# Antibody Fv design against a Sulfolobales AsnC/Lrp protein

The target is an AsnC/Lrp transcription regulator ligand-binding-domain protein from Sulfolobales, possibly represented here by a single domain.

Target sequence: MPVKAYILVVTAVGKETDVANSIKRINGVKEANPVYGEYDVVAEIVTDSLDELNKVISQIRKDPSILRTVTLIVM

Starting Fv: VH: EVQLLESGGGLVQPGGSLRLSCAASGFTLSSYYMMWVRQAPGKGLEWVSSINRYDGSTFYADTVKGRFTISRDNSKNTLYLQMNSLRAEDTAVYYCARVDSGGLYALDYWGQGTLVTVSS VL: QSALTQPASVSGSPGQSITISCTGTSSDVRDLDFASWYQQHPGKAPKLMIYDVSKRPSGVSNRFSGSKSGNTASLTISGLQAEDEADYYCSSHDSGANPVFGTGTKVTVL

Computed backbone of the complex, before any changes:
Amino acid sequence: MPVKAYILVVTAVGKETDVANSIKRINGVKEANPVYGEYDVVAEIVTDSLDELNKVISQIRKDPSILRTVTLIVM
Amino acid sequence: EVQLLESGGGLVQPGGSLRLSCAASGFTLSSYYMMWVRQAPGKGLEWVSSINRYDGSTFYADTVKGRFTISRDNSKNTLYLQMNSLRAEDTAVYYCARVDSGGLYALDYWGQGTLVTVSS
Amino acid sequence: QSALTQPASVSGSPGQSITISCTGTSSDVRDLDFASWYQQHPGKAPKLMIYDVSKRPSGVSNRFSGSKSGNTASLTISGLQAEDEADYYCSSHDSGANPVFGTGTKVTVL
Repeated sequence: MPVKAYILVVTAVGKETDVANSIKRINGVKEANPVYGEYDVVAEIVTDSLDELNKVISQIRKDPSILRTVTLIVM
Repeated sequence: EVQLLESGGGLVQPGGSLRLSCAASGFTLSSYYMMWVRQAPGKGLEWVSSINRYDGSTFYADTVKGRFTISRDNSKNTLYLQMNSLRAEDTAVYYCARVDSGGLYALDYWGQGTLVTVSS
Repeated sequence: QSALTQPASVSGSPGQSITISCTGTSSDVRDLDFASWYQQHPGKAPKLMIYDVSKRPSGVSNRFSGSKSGNTASLTISGLQAEDEADYYCSSHDSGANPVFGTGTKVTVL
């Protein structure tokens, strides 16, 4: 069964668009946009398994411009 | 059976244009993250361009940005690379490759490549 | 310069084991958790041999194995055979998710 999640990202100042573009590049990312508010980027991730979701999240967290993330897995 | 078949390579003068095609069979192209990878004669592999399977976002190596455009036609199950303002350093075999659904950048199927030669 | 450095060549006799290294040399290549390895015979397209560091695709011989330690991924070919003579490339990605290929290693079977 496909797994769907949203990831909320806080970036370093001025890095919102660069981070969104980097996240879009990752296989399994359906959408990633810079946003206004407490978070700077919101991404939608769709993978075939939780294992693949964890790989996507791990790759996202390697970006040094990312300060904090929150992952919301869809029930 | 998954297959990728590149075409459109040839000899072109500097400043010219070529359009490469990659016909996919055995899978739905738009369901997979796809790449173009090139290899200059006697050299290593170099990533050129990618297209995401969902929103169709495109990405380019700095060496080709602004000159090359990746695209796909889902009705023909075909990936394209439009190459403009070609330079001698673009001379290479160009491969079309599919990213495995279980890996982030594992290229599980490759075409046999098409040669692009840029020479006066 | 390439962010993933491999030795230019490695050689071995039939039946021996050889190991090819792939070392991240750029600050953008943090680790090799998703390293892949490709085999390329002359005039042929690359073939995926290893993905996710140590996983083998269906149809790839168990003589090929992968590992990593710190900032170095390794491909080991055991029971070396004449058909293993080829170029081998590692691959990973930088922190911005751009694909990166290693410099390549020519394997010679003596």

The site spans a helix and loop from Asn21 to Lys30, strand residues Val46 and Thr47, and the loops and helix from Asp48 to Ser65. Antibody residues are marked HC (heavy chain) or LC (light chain), and unmarked residues belong to the target. Numbering runs sequentially along each chain.

All structures and outcomes here are computed predictions, and none comes from an experiment. Each variant is built on, and compared with, the best design so far, called the parent sequence.

Variant 1. HC p.Tyr54Phe accompanies HC p.Asp100Pro. In CDR-H2, the tyrosine lies against Gly28, Lys30 and Val46 and hydrogen-bonds to the Val46 backbone, while the CDR-H3 aspartate only grazes Asn27. Predicted binding is improved, and this becomes the parent sequence. The phenylalanine adds Val29 to its contacts, HC Arg53 now bonds to the Val46 backbone, and the proline backbone bonds to Asn27. The hydroxyl appears dispensable and proline may steady the loop, though either mutation could account for the gain.

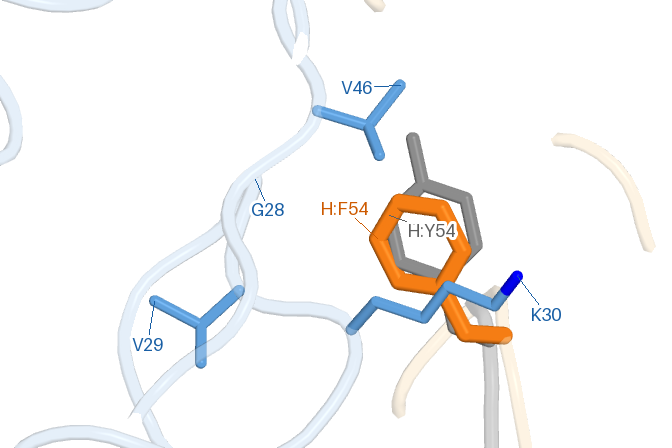
HC p.Tyr54Phe beside Gly28, Val29, Lys30 and Val46, with the old side chain gray, the new one orange and target residues blue. In every panel, a dashed line is a polar contact in that particular model; only those that persist from model to model count as bonds in the text.

Variant 2. HC p.Tyr33Leu is paired with HC p.Phe59Pro. The CDR-H1 tyrosine contacts Arg25 and Asn27 and bonds to the Arg25 backbone; the CDR-H2 phenylalanine rests against Lys24 and Arg25. The variant scores far below the parent sequence. Leucine keeps only Asn27, proline keeps only Arg25, and HC Asn52 loses its bond to Val29. Removing both rings probably leaves the long Lys24 and Arg25 side chains poorly supported.

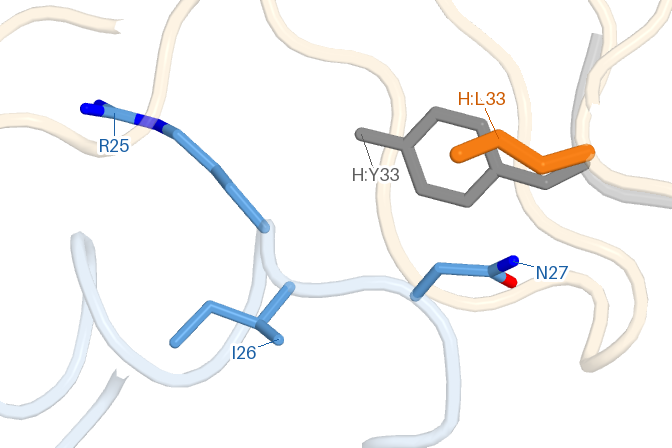
HC p.Tyr33Leu with Arg25, Ile26 and Asn27.

Variant 3. HC p.Phe54Tyr comes with HC p.Leu104Ile. The phenylalanine covers Gly28 to Lys30 and Val46, and the CDR-H3 leucine meets Lys55 and Val56. Predicted binding is weaker. Tyrosine regains its bond to Val46, but isoleucine leaves the helix and merely brushes Asn27. Branching close to the backbone may suit this position poorly, although the tyrosine could also contribute.

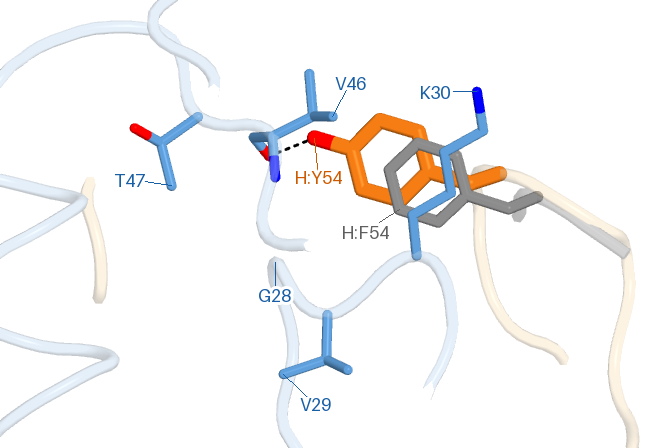
HC p.Phe54Tyr with Gly28, Val29, Lys30, Val46 and Thr47.

Variant 4. The mutations are HC p.Tyr33Ser and LC p.Asp31Thr. The tyrosine engages Arg25 and Asn27, whereas the CDR-L1 aspartate hardly reaches Lys62. This pair is expected to reduce affinity greatly. Serine bonds to Asn27 but loses Arg25, and threonine settles against Lys62. As in variant 2, a smaller replacement for HC Tyr33 fails to reach Arg25, suggesting that the ring and its distant hydroxyl matter.

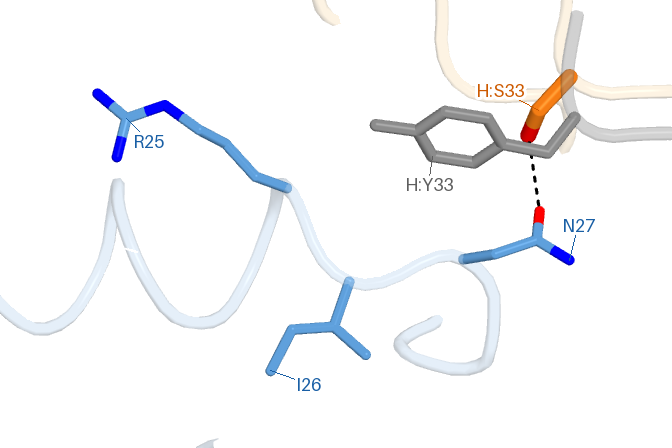
HC p.Tyr33Ser with Arg25, Ile26 and Asn27.

Variant 5. HC p.Leu104Ala joins LC p.Lys55Pro. The leucine touches Lys55 and Val56. The CDR-L2 lysine forms a salt bridge with Asp51 but also sits near the like charge of the target's Lys55. Predicted binding is reduced. Alanine offers only a backbone bond to Asn27, and proline makes no lasting contact. Lost hydrophobic packing is a plausible cause, as is the lost salt bridge or a constrained CDR-L2.

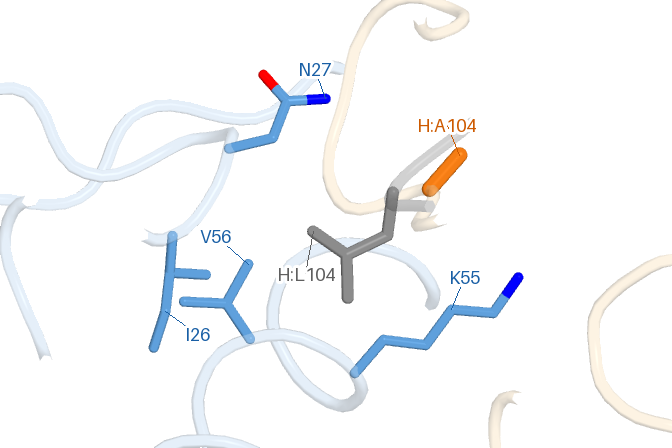
HC p.Leu104Ala with Ile26, Asn27, Lys55 and Val56.

Variant 6. CDR-L3 receives LC p.Asp94Asn and LC p.Ala97Phe. The aspartate's backbone bonds to Gln59, and the alanine touches Ile26. The variant scores below the parent sequence. Phenylalanine spreads across Ser22, Ile26 and Gln59, while asparagine has no stable contact. The larger ring may displace the loop, so that added packing comes at the cost of the Gln59 bond.

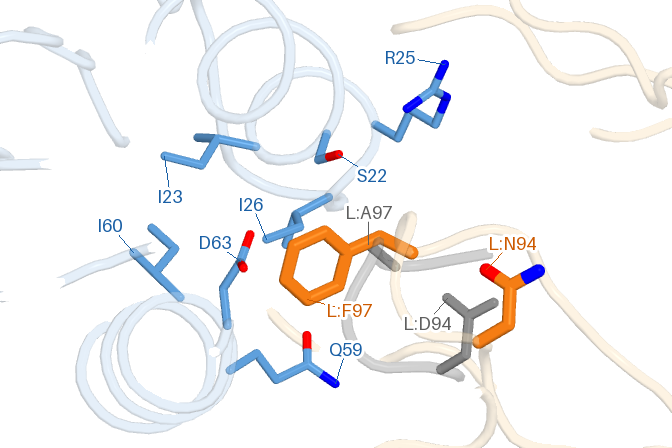
LC p.Ala97Phe and LC p.Asp94Asn with Ser22, Arg25, Ile26, Gln59 and Asp63.

Variant 7. HC p.Val99Ser and HC p.Tyr105Thr both fall in CDR-H3. The valine lies against Asn27; the tyrosine has no persistent target contact in the parent sequence. Together they are predicted to diminish binding. Serine scarcely reaches Asn27, threonine makes no steady contact, and the links from HC Arg53 to Val46 and HC Leu104 to Val56 disappear. The original residues may help hold the loop in shape.

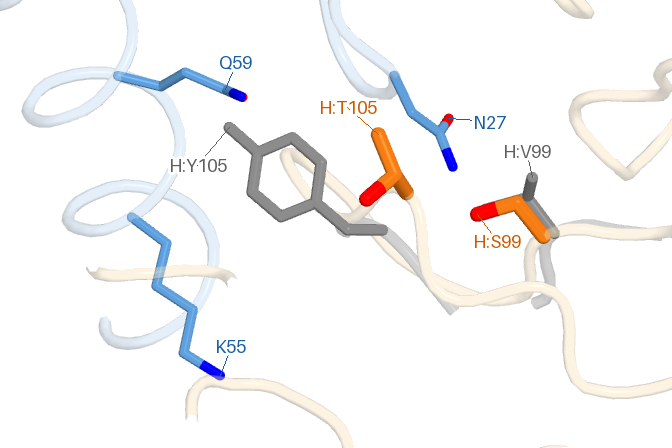
HC p.Tyr105Thr and HC p.Val99Ser with Asn27, Lys55 and Gln59.

Variant 8. LC p.Ser95Gly is combined with LC p.Gly96Arg in CDR-L3. The serine skims Lys62, Asp63 and Pro64, and the glycine backbone bonds to Arg25. Predicted binding is essentially unchanged, and the parent sequence stays. The new glycine only grazes Asp63. Arginine preserves the backbone bond but finds no partner for its charge, so the interface apparently gains and loses little.

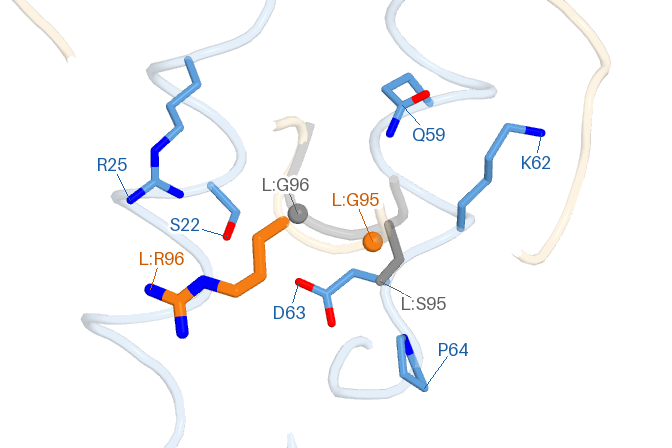
LC p.Gly96Arg and LC p.Ser95Gly with Ser22, Arg25, Lys62, Asp63 and Pro64.

Variant 9. HC p.Ser101Lys comes with LC p.Lys55Tyr. The CDR-H3 serine hydrogen-bonds to Asp48, and the light-chain lysine sits near both Asp51 and the target's Lys55. The variant scores about level with the parent sequence and is not kept. The new lysine touches Asp48 without a salt bridge, and tyrosine makes no sustained contact. Removing LC Lys55 gives up an attraction and a repulsion, which may roughly cancel.

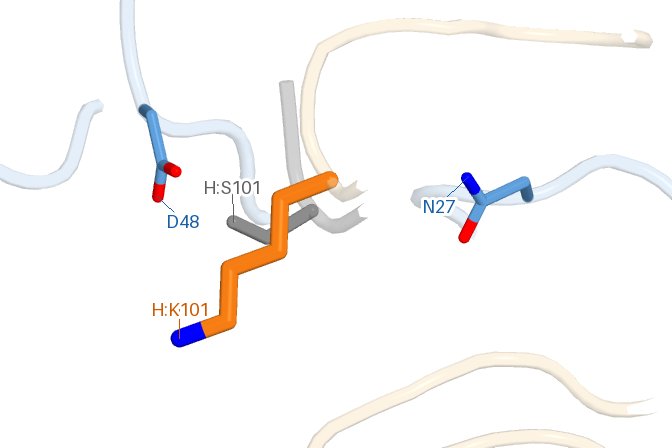
HC p.Ser101Lys with Asn27 and Asp48.

Variant 10. CDR-H2 takes HC p.Arg53Glu and HC p.Phe59Tyr. The arginine bonds to the Val46 backbone, and the phenylalanine lies along Lys24 and Arg25. Predicted binding is much weaker. Glutamate is left brushing Asn27 and Gly28. Tyrosine keeps Arg25 and bonds to the Lys24 backbone, but HC Tyr33 loses its packing with Arg25. Glutamate cannot donate a hydrogen bond to a backbone carbonyl, making it the likelier cause, though it is not tested alone.

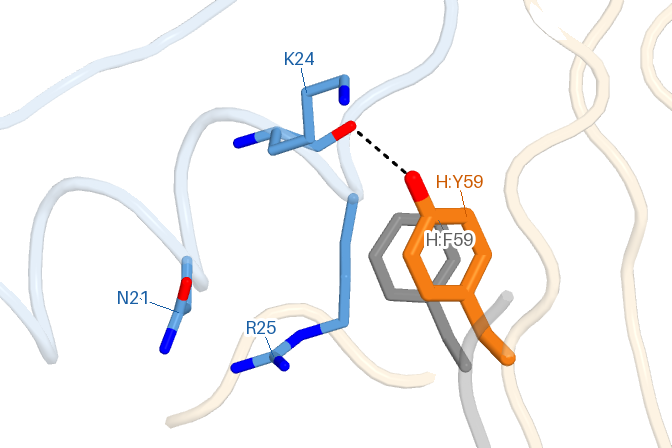
HC p.Phe59Tyr with Asn21, Lys24 and Arg25.

Variant 11. LC p.Phe34Gln accompanies LC p.Gly96Lys. The CDR-L1 phenylalanine contacts Lys55, Ser58 and Lys62, while the glycine backbone bonds to Arg25. This pair is expected to enhance affinity and becomes the parent sequence. Glutamine retains only Lys55. The new lysine forms a salt bridge with Asp63 and backbone bonds to Ser22 and Arg25, and CDR-H3 gains contacts with Asn27 and Glu52. The salt bridge, which arginine lacks in variant 8, may help, and glutamine may better suit the polar helix face.

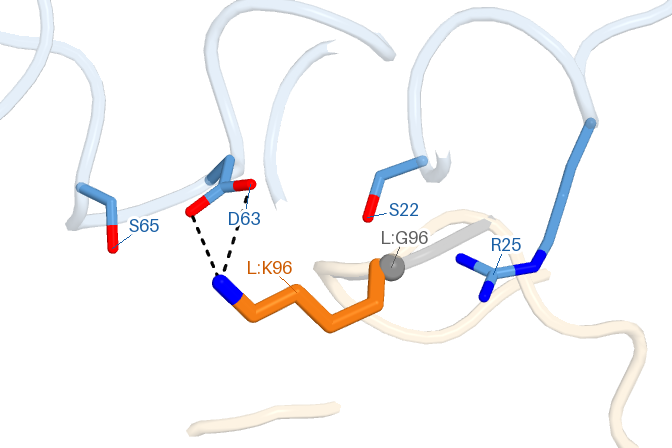
LC p.Gly96Lys with Ser22, Arg25, Asp63 and Ser65.

Variant 12. HC p.Gly103Arg and HC p.Leu104Met alter adjacent CDR-H3 positions. The glycine backbone bonds to Glu52; the leucine now touches Glu52 and bonds through its backbone to Asn27. Predicted binding is reduced. Arginine makes a backbone bond to Asn27 and no salt bridge with Glu52, while methionine shifts to Ile26 and Gln59. Both lose Glu52, suggesting that the loop rearranges to fit the longer side chains.

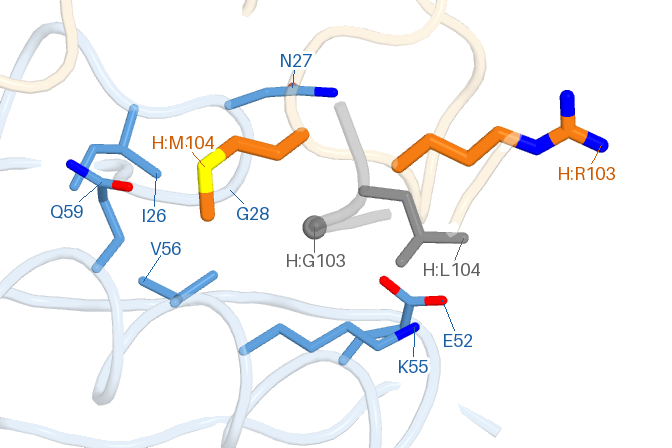
HC p.Leu104Met and HC p.Gly103Arg with Ile26, Asn27, Glu52, Lys55 and Gln59.

Variant 13. HC p.Phe54Tyr is paired with LC p.Lys96Gly. The phenylalanine covers Gly28 to Lys30, and the lysine engages Ser22, Arg25 and Asp63. The variant scores far below the parent sequence. Tyrosine loses Gly28 without gaining a hydrogen bond, and glycine keeps only the Arg25 bond. This is consistent with a useful Asp63 salt bridge, but the two reversions cannot be separated.

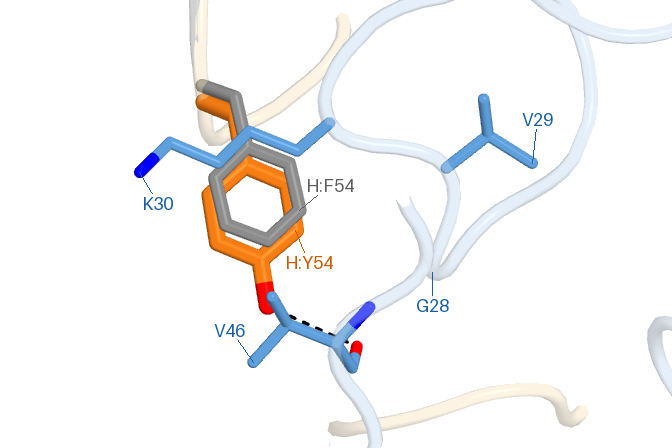
HC p.Phe54Tyr with Gly28, Val29, Lys30 and Val46.

Variant 14. LC p.Asp33Leu joins LC p.Asp52Gln. The first aspartate, in CDR-L1, bonds to Ser58 and pairs with Lys62. The second, in CDR-L2, pairs with Lys55 despite lying near Asp51. The mutations are predicted to diminish binding. Leucine rests against Ser58, Gln59 and Lys62, and glutamine only skims Asp51 and Lys55. Extra packing and relief from repulsion apparently do not repay two lost salt bridges.

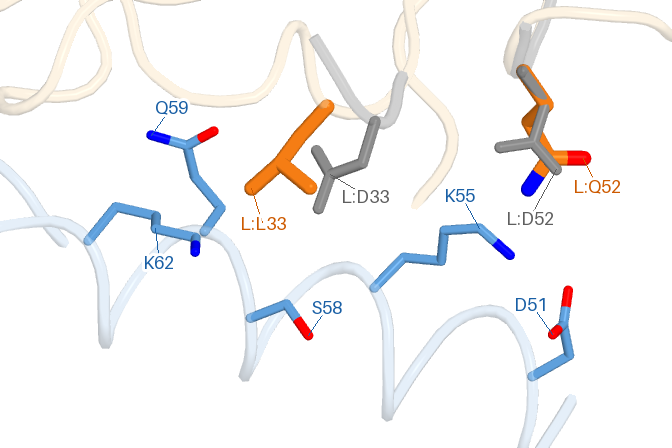
LC p.Asp33Leu and LC p.Asp52Gln with Asp51, Lys55, Ser58, Gln59 and Lys62.

Variant 15. The mutations are HC p.Ser57Ile and HC p.Leu104Trp. The CDR-H2 serine grazes Lys24, and the leucine contacts Asn27 and Glu52. Predicted binding is weaker. Isoleucine finds no lasting partner, and tryptophan lies against Ile26 and Asn27. The bonds from HC Gly103 to Glu52 and LC Lys96 to Ser22 vanish, perhaps because the bulky ring shifts the pose.

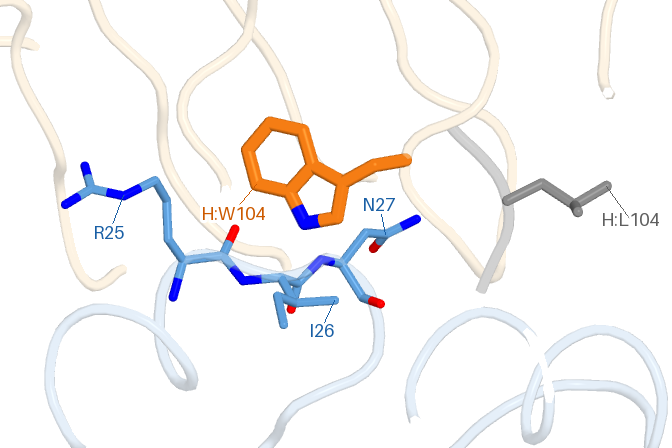
HC p.Leu104Trp with Arg25, Ile26 and Asn27, the old binder laid onto the new pose.

Variant 16. HC p.Phe54Tyr comes with LC p.Gln34Phe. The phenylalanine sits over Gly28 to Lys30, and the glutamine touches Lys55. The pair is expected to reduce affinity sharply. Tyrosine bonds to Val46 and the new phenylalanine keeps Lys55, but CDR-H3 gives up contacts with Asn27 and Glu52 for others with Lys55 and Gln59. This partly undoes the shift in variant 11, hinting that LC Gln34 helps position that loop, though the tyrosine may share responsibility.

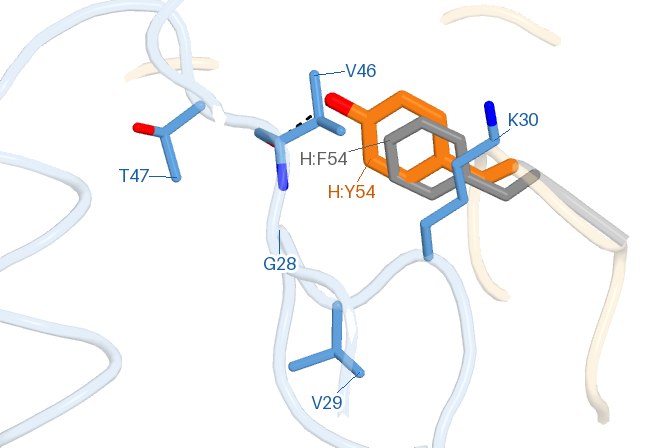
HC p.Phe54Tyr with Gly28, Val29, Lys30, Val46 and Thr47.

Variant 17. HC p.Asn52Asp is combined with LC p.Ser95Val. The CDR-H2 asparagine bonds to the backbones of Lys24 and Val29, while the serine lightly touches Gln59 and Lys62 to Pro64. Predicted binding is stronger, making this the parent sequence. Aspartate exchanges those bonds for a salt bridge with Lys24, valine nestles against Lys62 and Pro64, and HC Arg53 bonds to Asn27 and Val46. Charge pairing and nonpolar packing could each contribute.

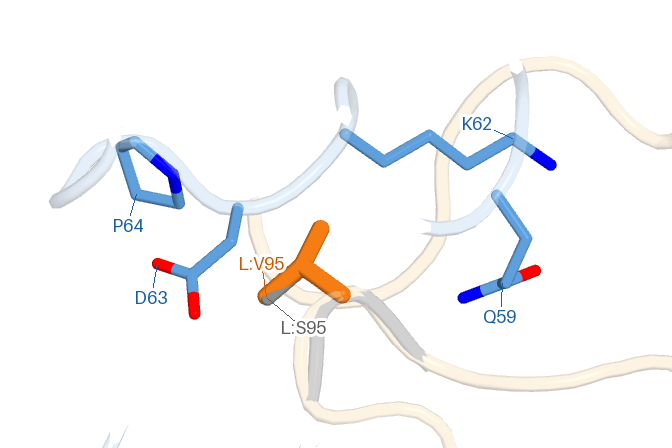
LC p.Ser95Val with Gln59, Lys62, Asp63 and Pro64.

Variant 18. HC p.Gly102Ala accompanies LC p.Asp33Tyr. The CDR-H3 glycine bonds through its backbone to Asn27, and the aspartate engages Ser58 and Lys62. The variant scores below the parent sequence. Alanine contacts Asn27, Thr47 and Glu52, but the loop's hydrogen bonds reshuffle and HC Gly103 no longer bonds to Glu52. Tyrosine lies along the helix and bonds to the Lys55 backbone, without the Lys62 salt bridge. That lost charge pair, or crowding by the added methyl group, may explain the result.

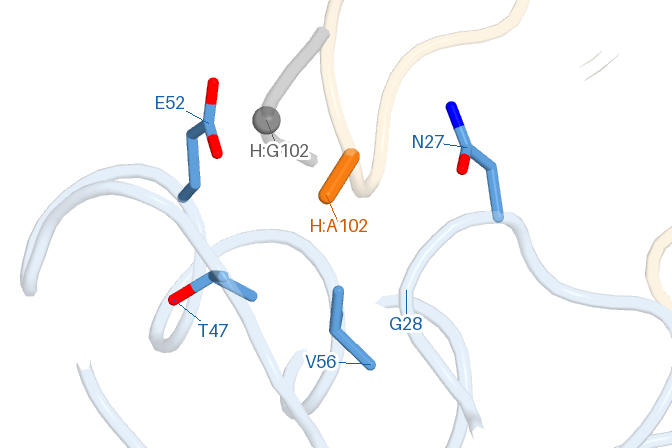
HC p.Gly102Ala with Asn27, Gly28, Thr47, Glu52 and Val56, the old binder laid onto the new pose.

The best design is variant 17, which scores far above the starting Fv and has a confidently predicted interface. It carries HC p.Asn52Asp, HC p.Tyr54Phe, HC p.Asp100Pro, LC p.Phe34Gln, LC p.Ser95Val and LC p.Gly96Lys.

Final Fv: VH: EVQLLESGGGLVQPGGSLRLSCAASGFTLSSYYMMWVRQAPGKGLEWVSSIDRFDGSTFYADTVKGRFTISRDNSKNTLYLQMNSLRAEDTAVYYCARVPSGGLYALDYWGQGTLVTVSS VL: QSALTQPASVSGSPGQSITISCTGTSSDVRDLDQASWYQQHPGKAPKLMIYDVSKRPSGVSNRFSGSKSGNTASLTISGLQAEDEADYYCSSHDVKANPVFGTGTKVTVL

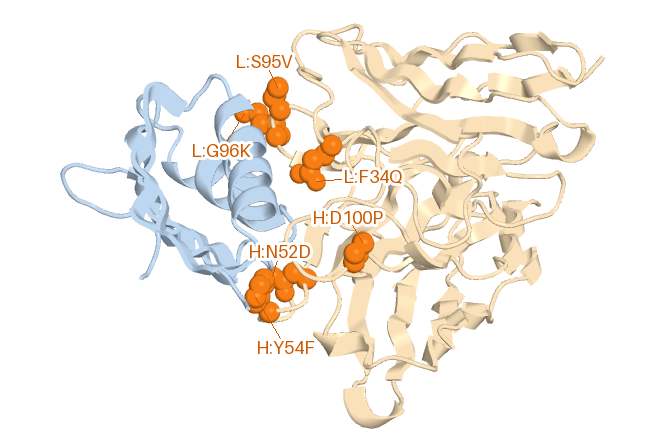
The final complex, with the target pale blue, the binder pale orange and side chains that differ from the start as orange spheres.

Because the mutations come in pairs, preferences at single positions remain inferences. The predictions favor aromatic support for the Lys24 to Lys30 stretch: HC Tyr33 at Arg25 and Asn27, HC Phe59 at Lys24 and Arg25, and HC Phe54 over Gly28 to Lys30 and Val46. HC Arg53 supplies hydrogen bonds to Asn27 and Val46. In CDR-H3, they favor HC Val99, HC Pro100, HC Gly102, HC Gly103 and HC Leu104, which together meet Asn27 and Glu52, largely through the backbone.

The predictions also favor complementary charges: HC Asp52 and HC Asp55 for Lys24, LC Asp52 for Lys55, LC Asp33 for Lys62, and LC Lys96 for Asp63. Polar LC Gln34 suits the helix face, and compact, nonpolar side chains suit LC Val95 by Pro64 and LC Ala97 by Ile26. The modelled results argue against shrinking HC Tyr33, reversing the charge of HC Arg53, restoring HC Tyr54, replacing HC Leu104, enlarging HC Gly102 or HC Gly103, and trading the lysine-facing aspartates for uncharged bulk.